The binder, a nanobody, covers a largely helical surface of an actinomycete anti-sigma factor antagonist, where nonpolar side chains lie among polar and charged ones. The structures here are models, and every effect on binding is a prediction drawn from them.

Target: MRIRTESGIGHTTVSLAGRFDAHEIGDFRKVVDLLIGPGSATLRLDLSNVVFVDSSALAEMLRSQKAAKAVGGEVILVNVSDPVRIILELTELQQVFTLESRTDPTTTTTTTTTTTTTTTTS

Starting nanobody: QVQLVESGGGLVQAGGSLRLSCAASGSESIIFLEGWYRQAPGKQRELVAVIFAGGFIFYADSVEGRSTISSDNAKNTVYLQLSSLKPEDTAVYYCNAITFSGGDDADDLSYWGQGTQVTVSS

Predicted structure:
Amino acid sequence: MRIRTESGIGHTTVSLAGRFDAHEIGDFRKVVDLLIGPGSATLRLDLSNVVFVDSSALAEMLRSQKAAKAVGGEVILVNVSDPVRIILELTELQQVFTLESRTDPTTTTTTTTTTTTTTTTS
Amino acid sequence: QVQLVESGGGLVQAGGSLRLSCAASGSESIIFLEGWYRQAPGKQRELVAVIFAGGFIFYADSVEGRSTISSDNAKNTVYLQLSSLKPEDTAVYYCNAITFSGGDDADDLSYWGQGTQVTVSS
């Protein structure tokens, strides 16, 4: 799995590509633990290129959400891929996260120009 | 194929305790996540607690500090201990299990029990 980070104002985007499984937990946790702190606790986790998750990866996402909330932030799931979406729906664990989907008017809304919902405070 | 049977619900006074049980039976499928959810009338089903096969446990904020999830692998049973019960804990409590059937998340199956009623009187 590849991990990329991009800093923004008030948040950091972590982009994952490939298989997110037990072998990847150590590297992912190291990245998250460096990024979560009092001044930058909101993490945008871009999952668009994730083709597989297992139970260890799902548990680590929940651990990261708990860690972020403990310092006043959150983990936001961005562009959740179909493999990840299916497991979140099967477990009903999507309720634990803020999800930004294709219907989010900020970047992927087809032809919506009337009112921009400005909830994308990066 | 997994069958789940909840038990231990009933009427309890506010401030009291209950222990819910979820007995699993069926095929030799590997269960990678088991959890408790609840649904009050007119509300969406919400997470209470989950336990992963690796031992990681996550509690919803609404019950953290008042609940304990545990498992007894010899009995194929998962327990939810609730204490300091409040009238807002009144709901049908459902057990859920997610099986891992082959290393492809498209083959993951979700099983639900029929639910057990918990009623907390004031």

Numbering runs sequentially along each chain, not by an antibody scheme. Each round makes substitutions in the parent, the best design so far.

## Round 1

G54F adds a ring in CDR2, where the glycine has no steady target contact. In this variant, the predicted interaction is greatly strengthened. F54 lies against target S55, S56 and A59, whose small side chains probably leave room for it to cover the helix. The variant becomes the parent.

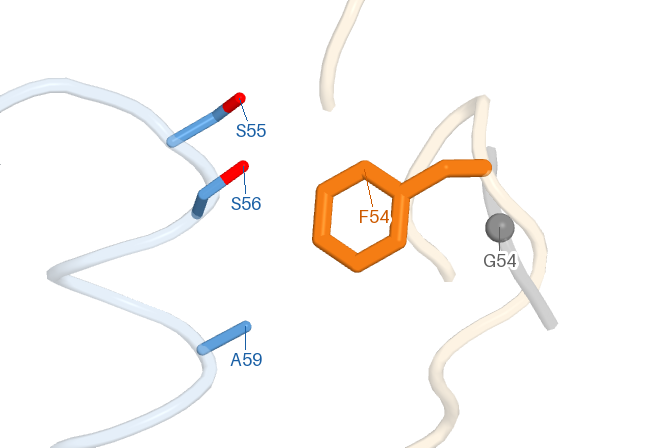
G54F beside target S55, S56 and A59, with the old side chain gray, the new one orange and the target's residues blue. Throughout, dashed lines are the polar contacts of just the one model drawn; the description keeps to bonds found in a majority of the models.

## Round 2

F52M replaces a CDR2 ring resting on target S55, L58, A59 and L62. When you put it into the binder, predicted affinity falls sharply. Methionine keeps the other contacts but loses L62, suggesting that a flexible chain fills this site less well. The parent stays.

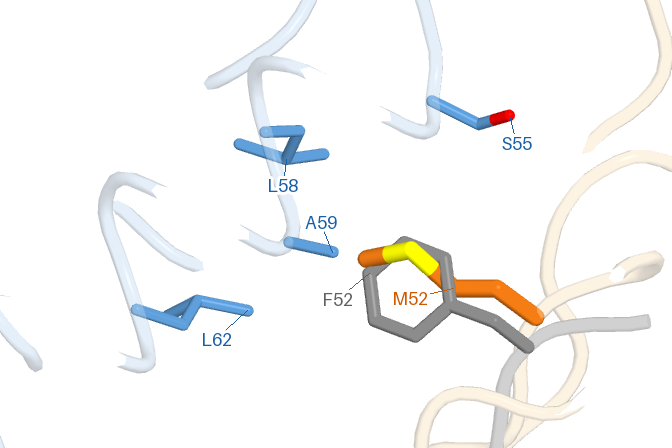
F52M with target S55, L58, A59 and L62.

## Round 3

F52W+F58L enlarges that same ring and removes another, which touches target L62 and V96. With these substitutions, the binder is predicted to grip far worse. No reliable pose emerges, so crowding by tryptophan and lost coverage with leucine are only possibilities. Neither is kept.

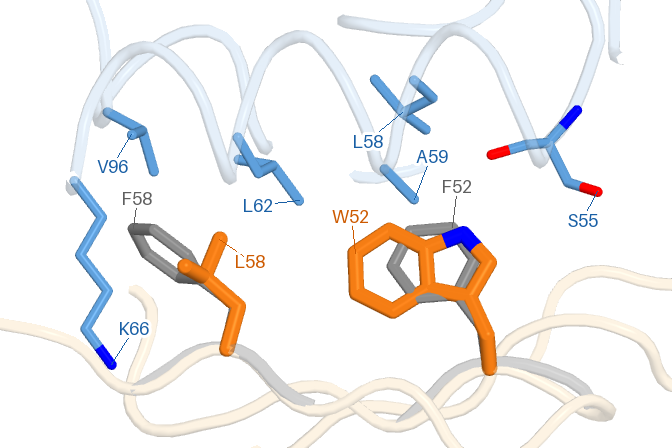
F52W+F58L laid onto the parent's pose, with target S55, L58, A59, L62, K66 and V96.

## Round 4

I98L+A106G alters CDR3, where I98 meets target L90 and T91 and A106 has no stable contact. The modelled interaction is strengthened. L98 additionally reaches target I87, G106 grazes L90, and binder N96 gains a hydrogen bond to the L90 backbone. Leucine's shape or glycine's flexibility may help the loop settle. Both carry forward.

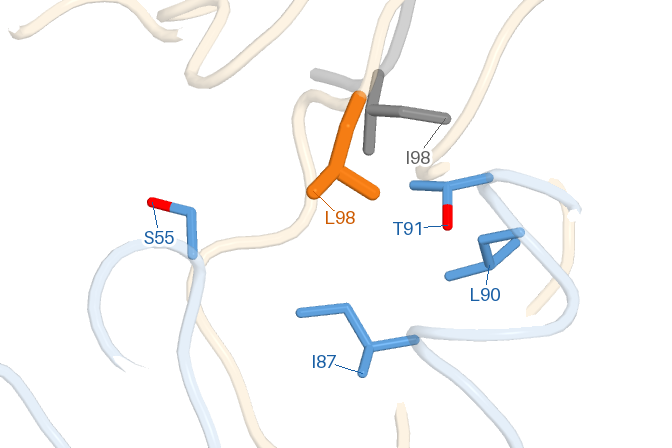
I98L with target S55, I87, L90 and T91.

## Round 5

F58T+S110Y changes the ring over target L62 and V96, along with a serine that touches target L90 and hydrogen-bonds to its backbone. Expected affinity falls steeply. The complex cannot be modelled with confidence; losing the ring or crowding the serine's site could each be responsible. The parent stands.

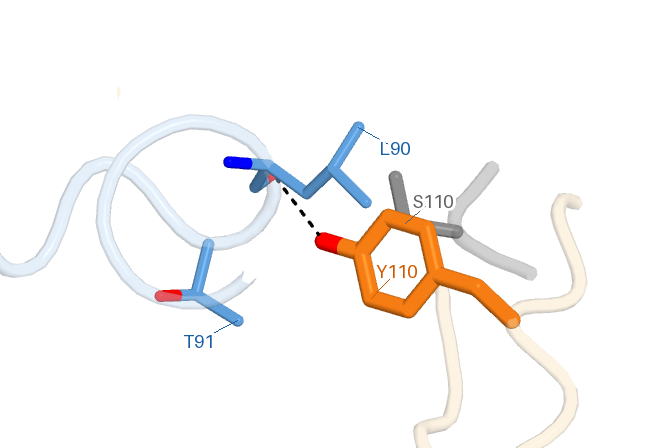
S110Y with target L90 and T91.

## Round 6

L98G+S110D removes the side chain against target I87, L90 and T91 and puts a charge in that serine's place. The binder's predicted grip is much worse. G98 loses its contacts, and although D110 still touches L90, neither it nor binder N96 bonds to that backbone. Aspartate cannot ordinarily donate a hydrogen bond as serine does, which may contribute. Both are discarded.

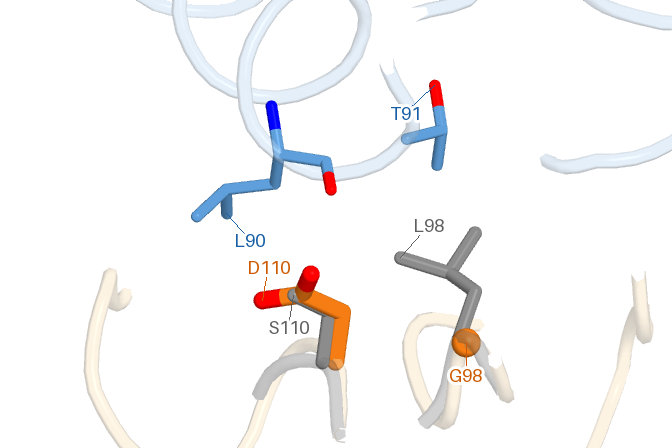
L98G+S110D near target L90 and T91, with the parent laid onto the new pose.

## Round 7

G102D+D105G moves a charge within CDR3, where G102 brushes target F52 and V53 and D105 has no steady partner. The computed interaction is preserved. Neither new residue holds a contact, so both probably face solvent. The parent is unchanged.

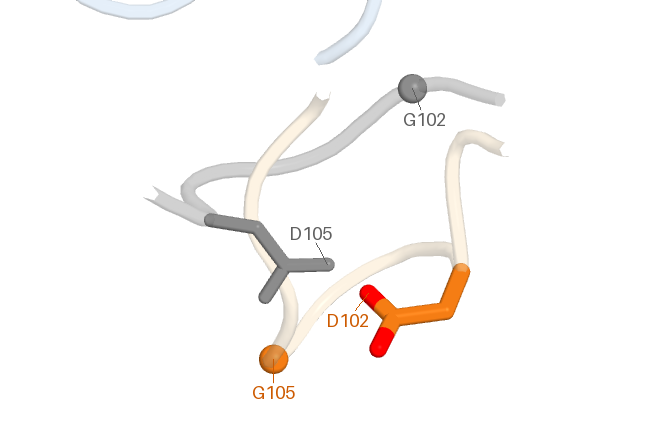
G102D+D105G, with the parent laid onto the new pose and no target residue near enough to draw.

## Round 8

F56L+G106S replaces a CDR2 ring spanning target A59, L62 and R63, and the glycine grazing target L90. With these in the binder, predicted affinity drops a long way. L56 retains only A59, S106 makes no lasting contact, and binder F52 loses target S55. Reduced helix coverage is a plausible cause, though the serine may share responsibility. Neither is retained.

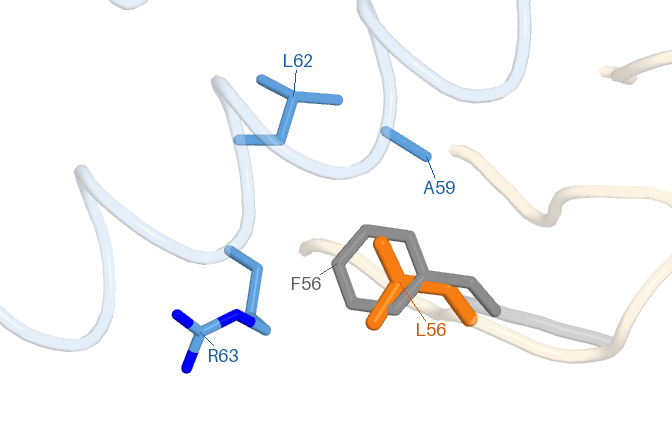
F56L with target A59, L62 and R63.

## Round 9

F54S+L98V shrinks residues touching target S56 and A59, and target I87, L90 and T91, respectively. The binder is expected to grip worse. S54 loses contact and V98 keeps only T91, while hydrogen bonds from binder R45 to target Q95 and binder N96 to target L90 disappear. The combined losses probably explain the decline. The parent stays.

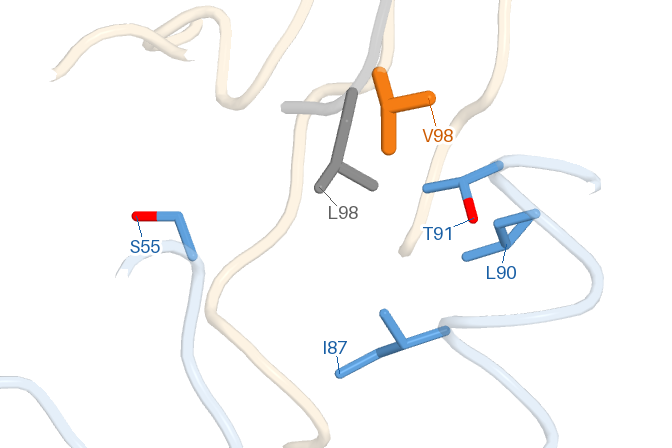
L98V with target S55, I87, L90 and T91.

## Round 10

V50M+L98S changes a CDR2 valine that skims target L62 and L93, and the leucine over target I87, L90 and T91. The predicted interaction is essentially preserved. S98 makes only faint contact, but M50 settles against target L93, and binder F58 and Y59 engage target K66. These gains may offset the missing leucine and the packing lost by binder Y37 and L47. The pair is not adopted.

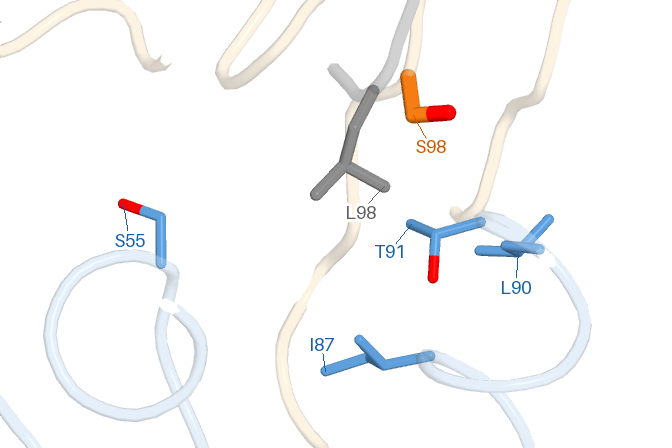
L98S with target S55, I87, L90 and T91.

## Round 11

D105S removes a CDR3 charge that has no steady target partner. When you put it into the binder, computed affinity holds. Serine finds no partner either, consistent with an exposed position. The parent remains.

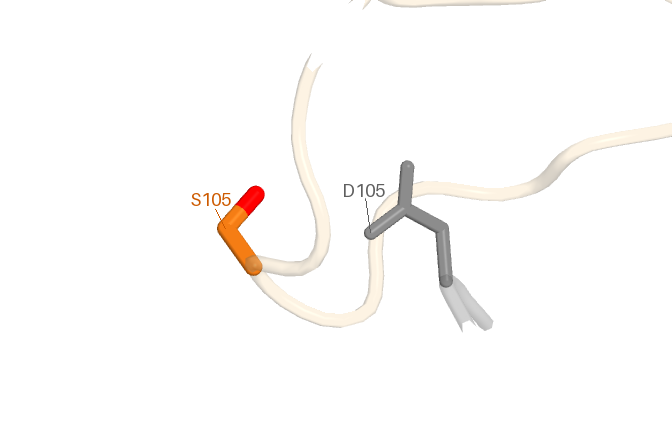
D105S, with the parent laid onto the new pose and no target residue within drawing range.

## Round 12

F32Q+D108F replaces a CDR1 ring against target S55 and a CDR3 aspartate without a stable contact. With this pair, the binder is predicted to grip better. Q32 hydrogen-bonds to S55, while F108 covers target D54 and I87. A polar partner for the serine and a nonpolar cover for the isoleucine both make chemical sense, but their contributions are not separated. This becomes the parent.

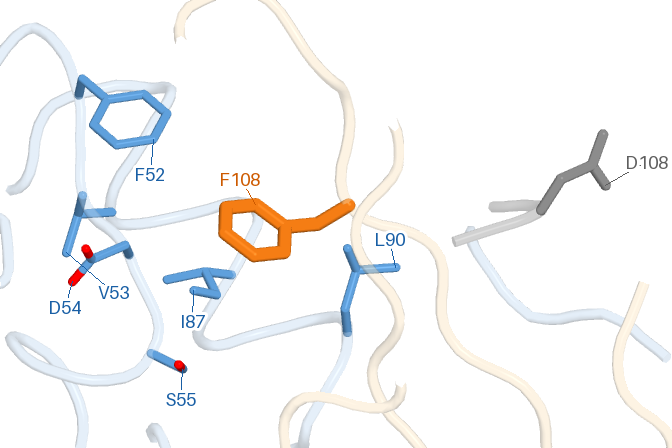
D108F near target F52, V53, D54, S55, I87 and L90, with the previous parent laid onto the new pose.

## Round 13

Q32D+F100P changes the glutamine bonded to target S55 and a CDR3 ring with no steady contact. The modelled interaction is preserved. D32 touches S55 without the hydrogen bond, and P100 stays clear of the target, so that bond appears dispensable. Neither carries forward.

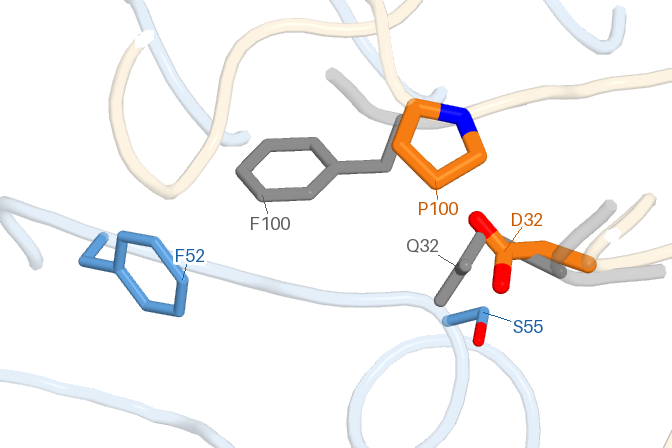
Q32D+F100P with target F52 and S55.

## Round 14

Y111F removes the hydroxyl from a CDR3 residue lacking steady target contact. Predicted affinity holds. F111 is likewise unengaged, suggesting the hydroxyl matters little, and a new contact between binder F108 and target F52 brings no clear benefit. The parent stands.

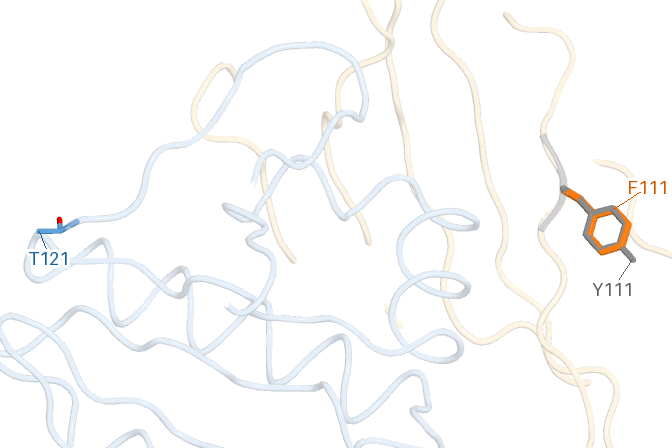
Y111F with target T121.

## Round 15

F54S+F108Y alters the rings on target S55, S56 and A59 and on target D54 and I87. The binder is expected to grip about the same. S54 loses its contacts, while Y108 keeps the old ring's and adds a hydrogen bond to the target S55 backbone. That bond may compensate, or binder F54 may matter less in this parent, which is retained.

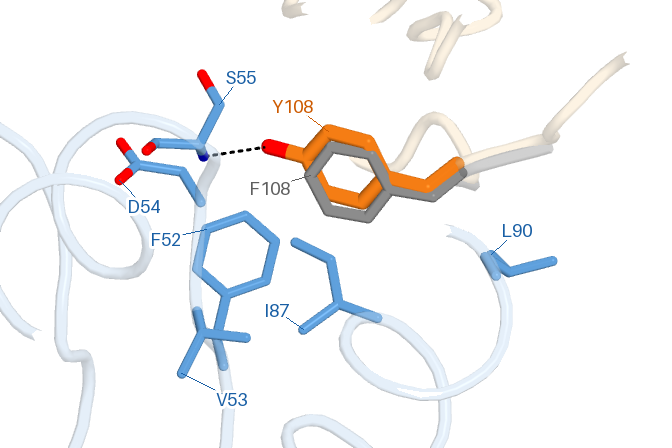
F108Y with target F52, V53, D54, S55, I87 and L90.

## Round 16

F108M replaces the ring on target D54 and I87 with a flexible chain. In this variant, the computed interaction is preserved. M108 keeps only I87, suggesting that covering this nonpolar residue is enough. The parent stays.

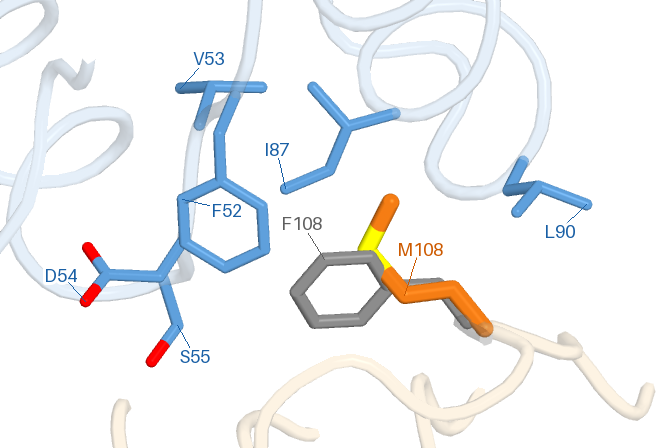
F108M with target F52, V53, D54, S55, I87 and L90.

## Round 17

F54M+F58Y changes the CDR2 rings over target S55, S56 and A59 and over target L62 and V96. With both in the binder, predicted affinity holds. M54 merely brushes A59, while Y58 retains its predecessor's contacts and reaches target K66. Again the ring at binder position 54 seems replaceable, perhaps through compensation. Neither is kept.

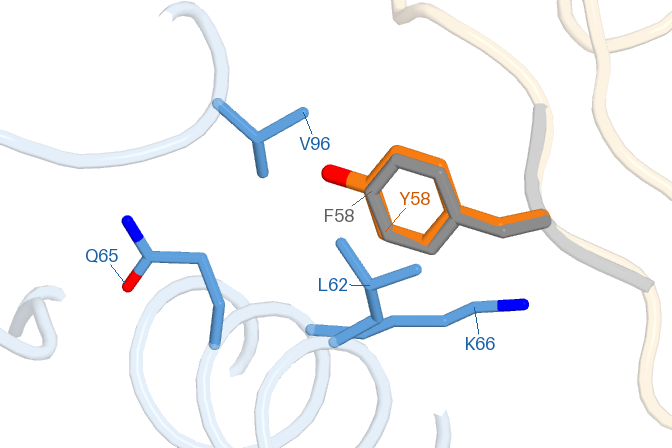
F58Y with target L62, Q65, K66 and V96.

## Round 18

F100A trims a CDR3 ring that has no lasting target contact. The binder's modelled grip is about the same. Alanine makes no contact either, so this side chain probably contributes little. The parent is unchanged.

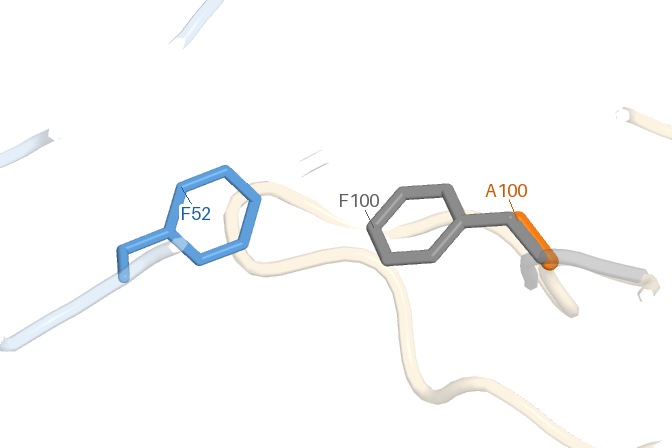
F100A with target F52.

## The final design and its target

The best design comes from round 12 and carries F32Q+G54F+I98L+A106G+D108F. It has a confidently modelled interface and is predicted to bind far better than the start.

Final nanobody: QVQLVESGGGLVQAGGSLRLSCAASGSESIIQLEGWYRQAPGKQRELVAVIFAFGFIFYADSVEGRSTISSDNAKNTVYLQLSSLKPEDTAVYYCNALTFSGGDDGDFLSYWGQGTQVTVSS

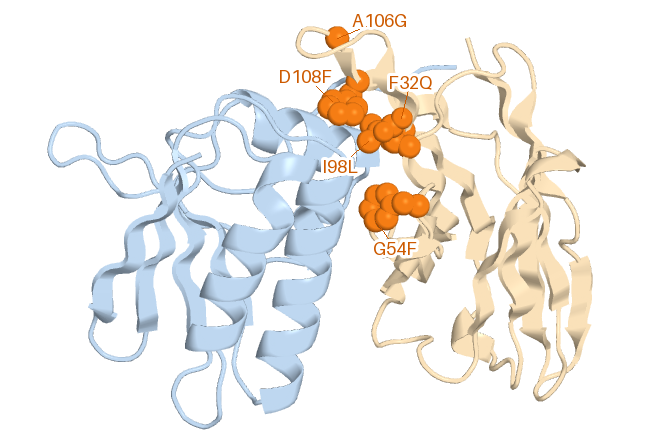
The final complex, with the target pale blue, the binder pale orange and side chains that differ from the start as orange spheres.

The predictions favor aromatic coverage of the target helix running through S55, A59 and L62. On the binder, that means phenylalanine at 52 and 56, and phenylalanine or tyrosine at 58, although 56 and 58 are tested only in pairs. Phenylalanine at 54 gives a large predicted gain on its own, yet can later be replaced alongside other substitutions.

Around target I87, L90 and T91, the models favor leucine at binder 98, phenylalanine, tyrosine or methionine at 108, and a serine at 110 able to bond to the backbone. Binder 32 accepts a polar residue, and 100, 102, 105 and 111 tolerate the changes tried. In the untested framework, binder Y37 and L47 bond to the target backbone, while R45 and E64 form salt bridges with target E92 and K66.

The predictions argue against giving up the rings at binder 52, 56 and 58, shrinking 98 without a gain elsewhere, or putting bulk or charge at 110.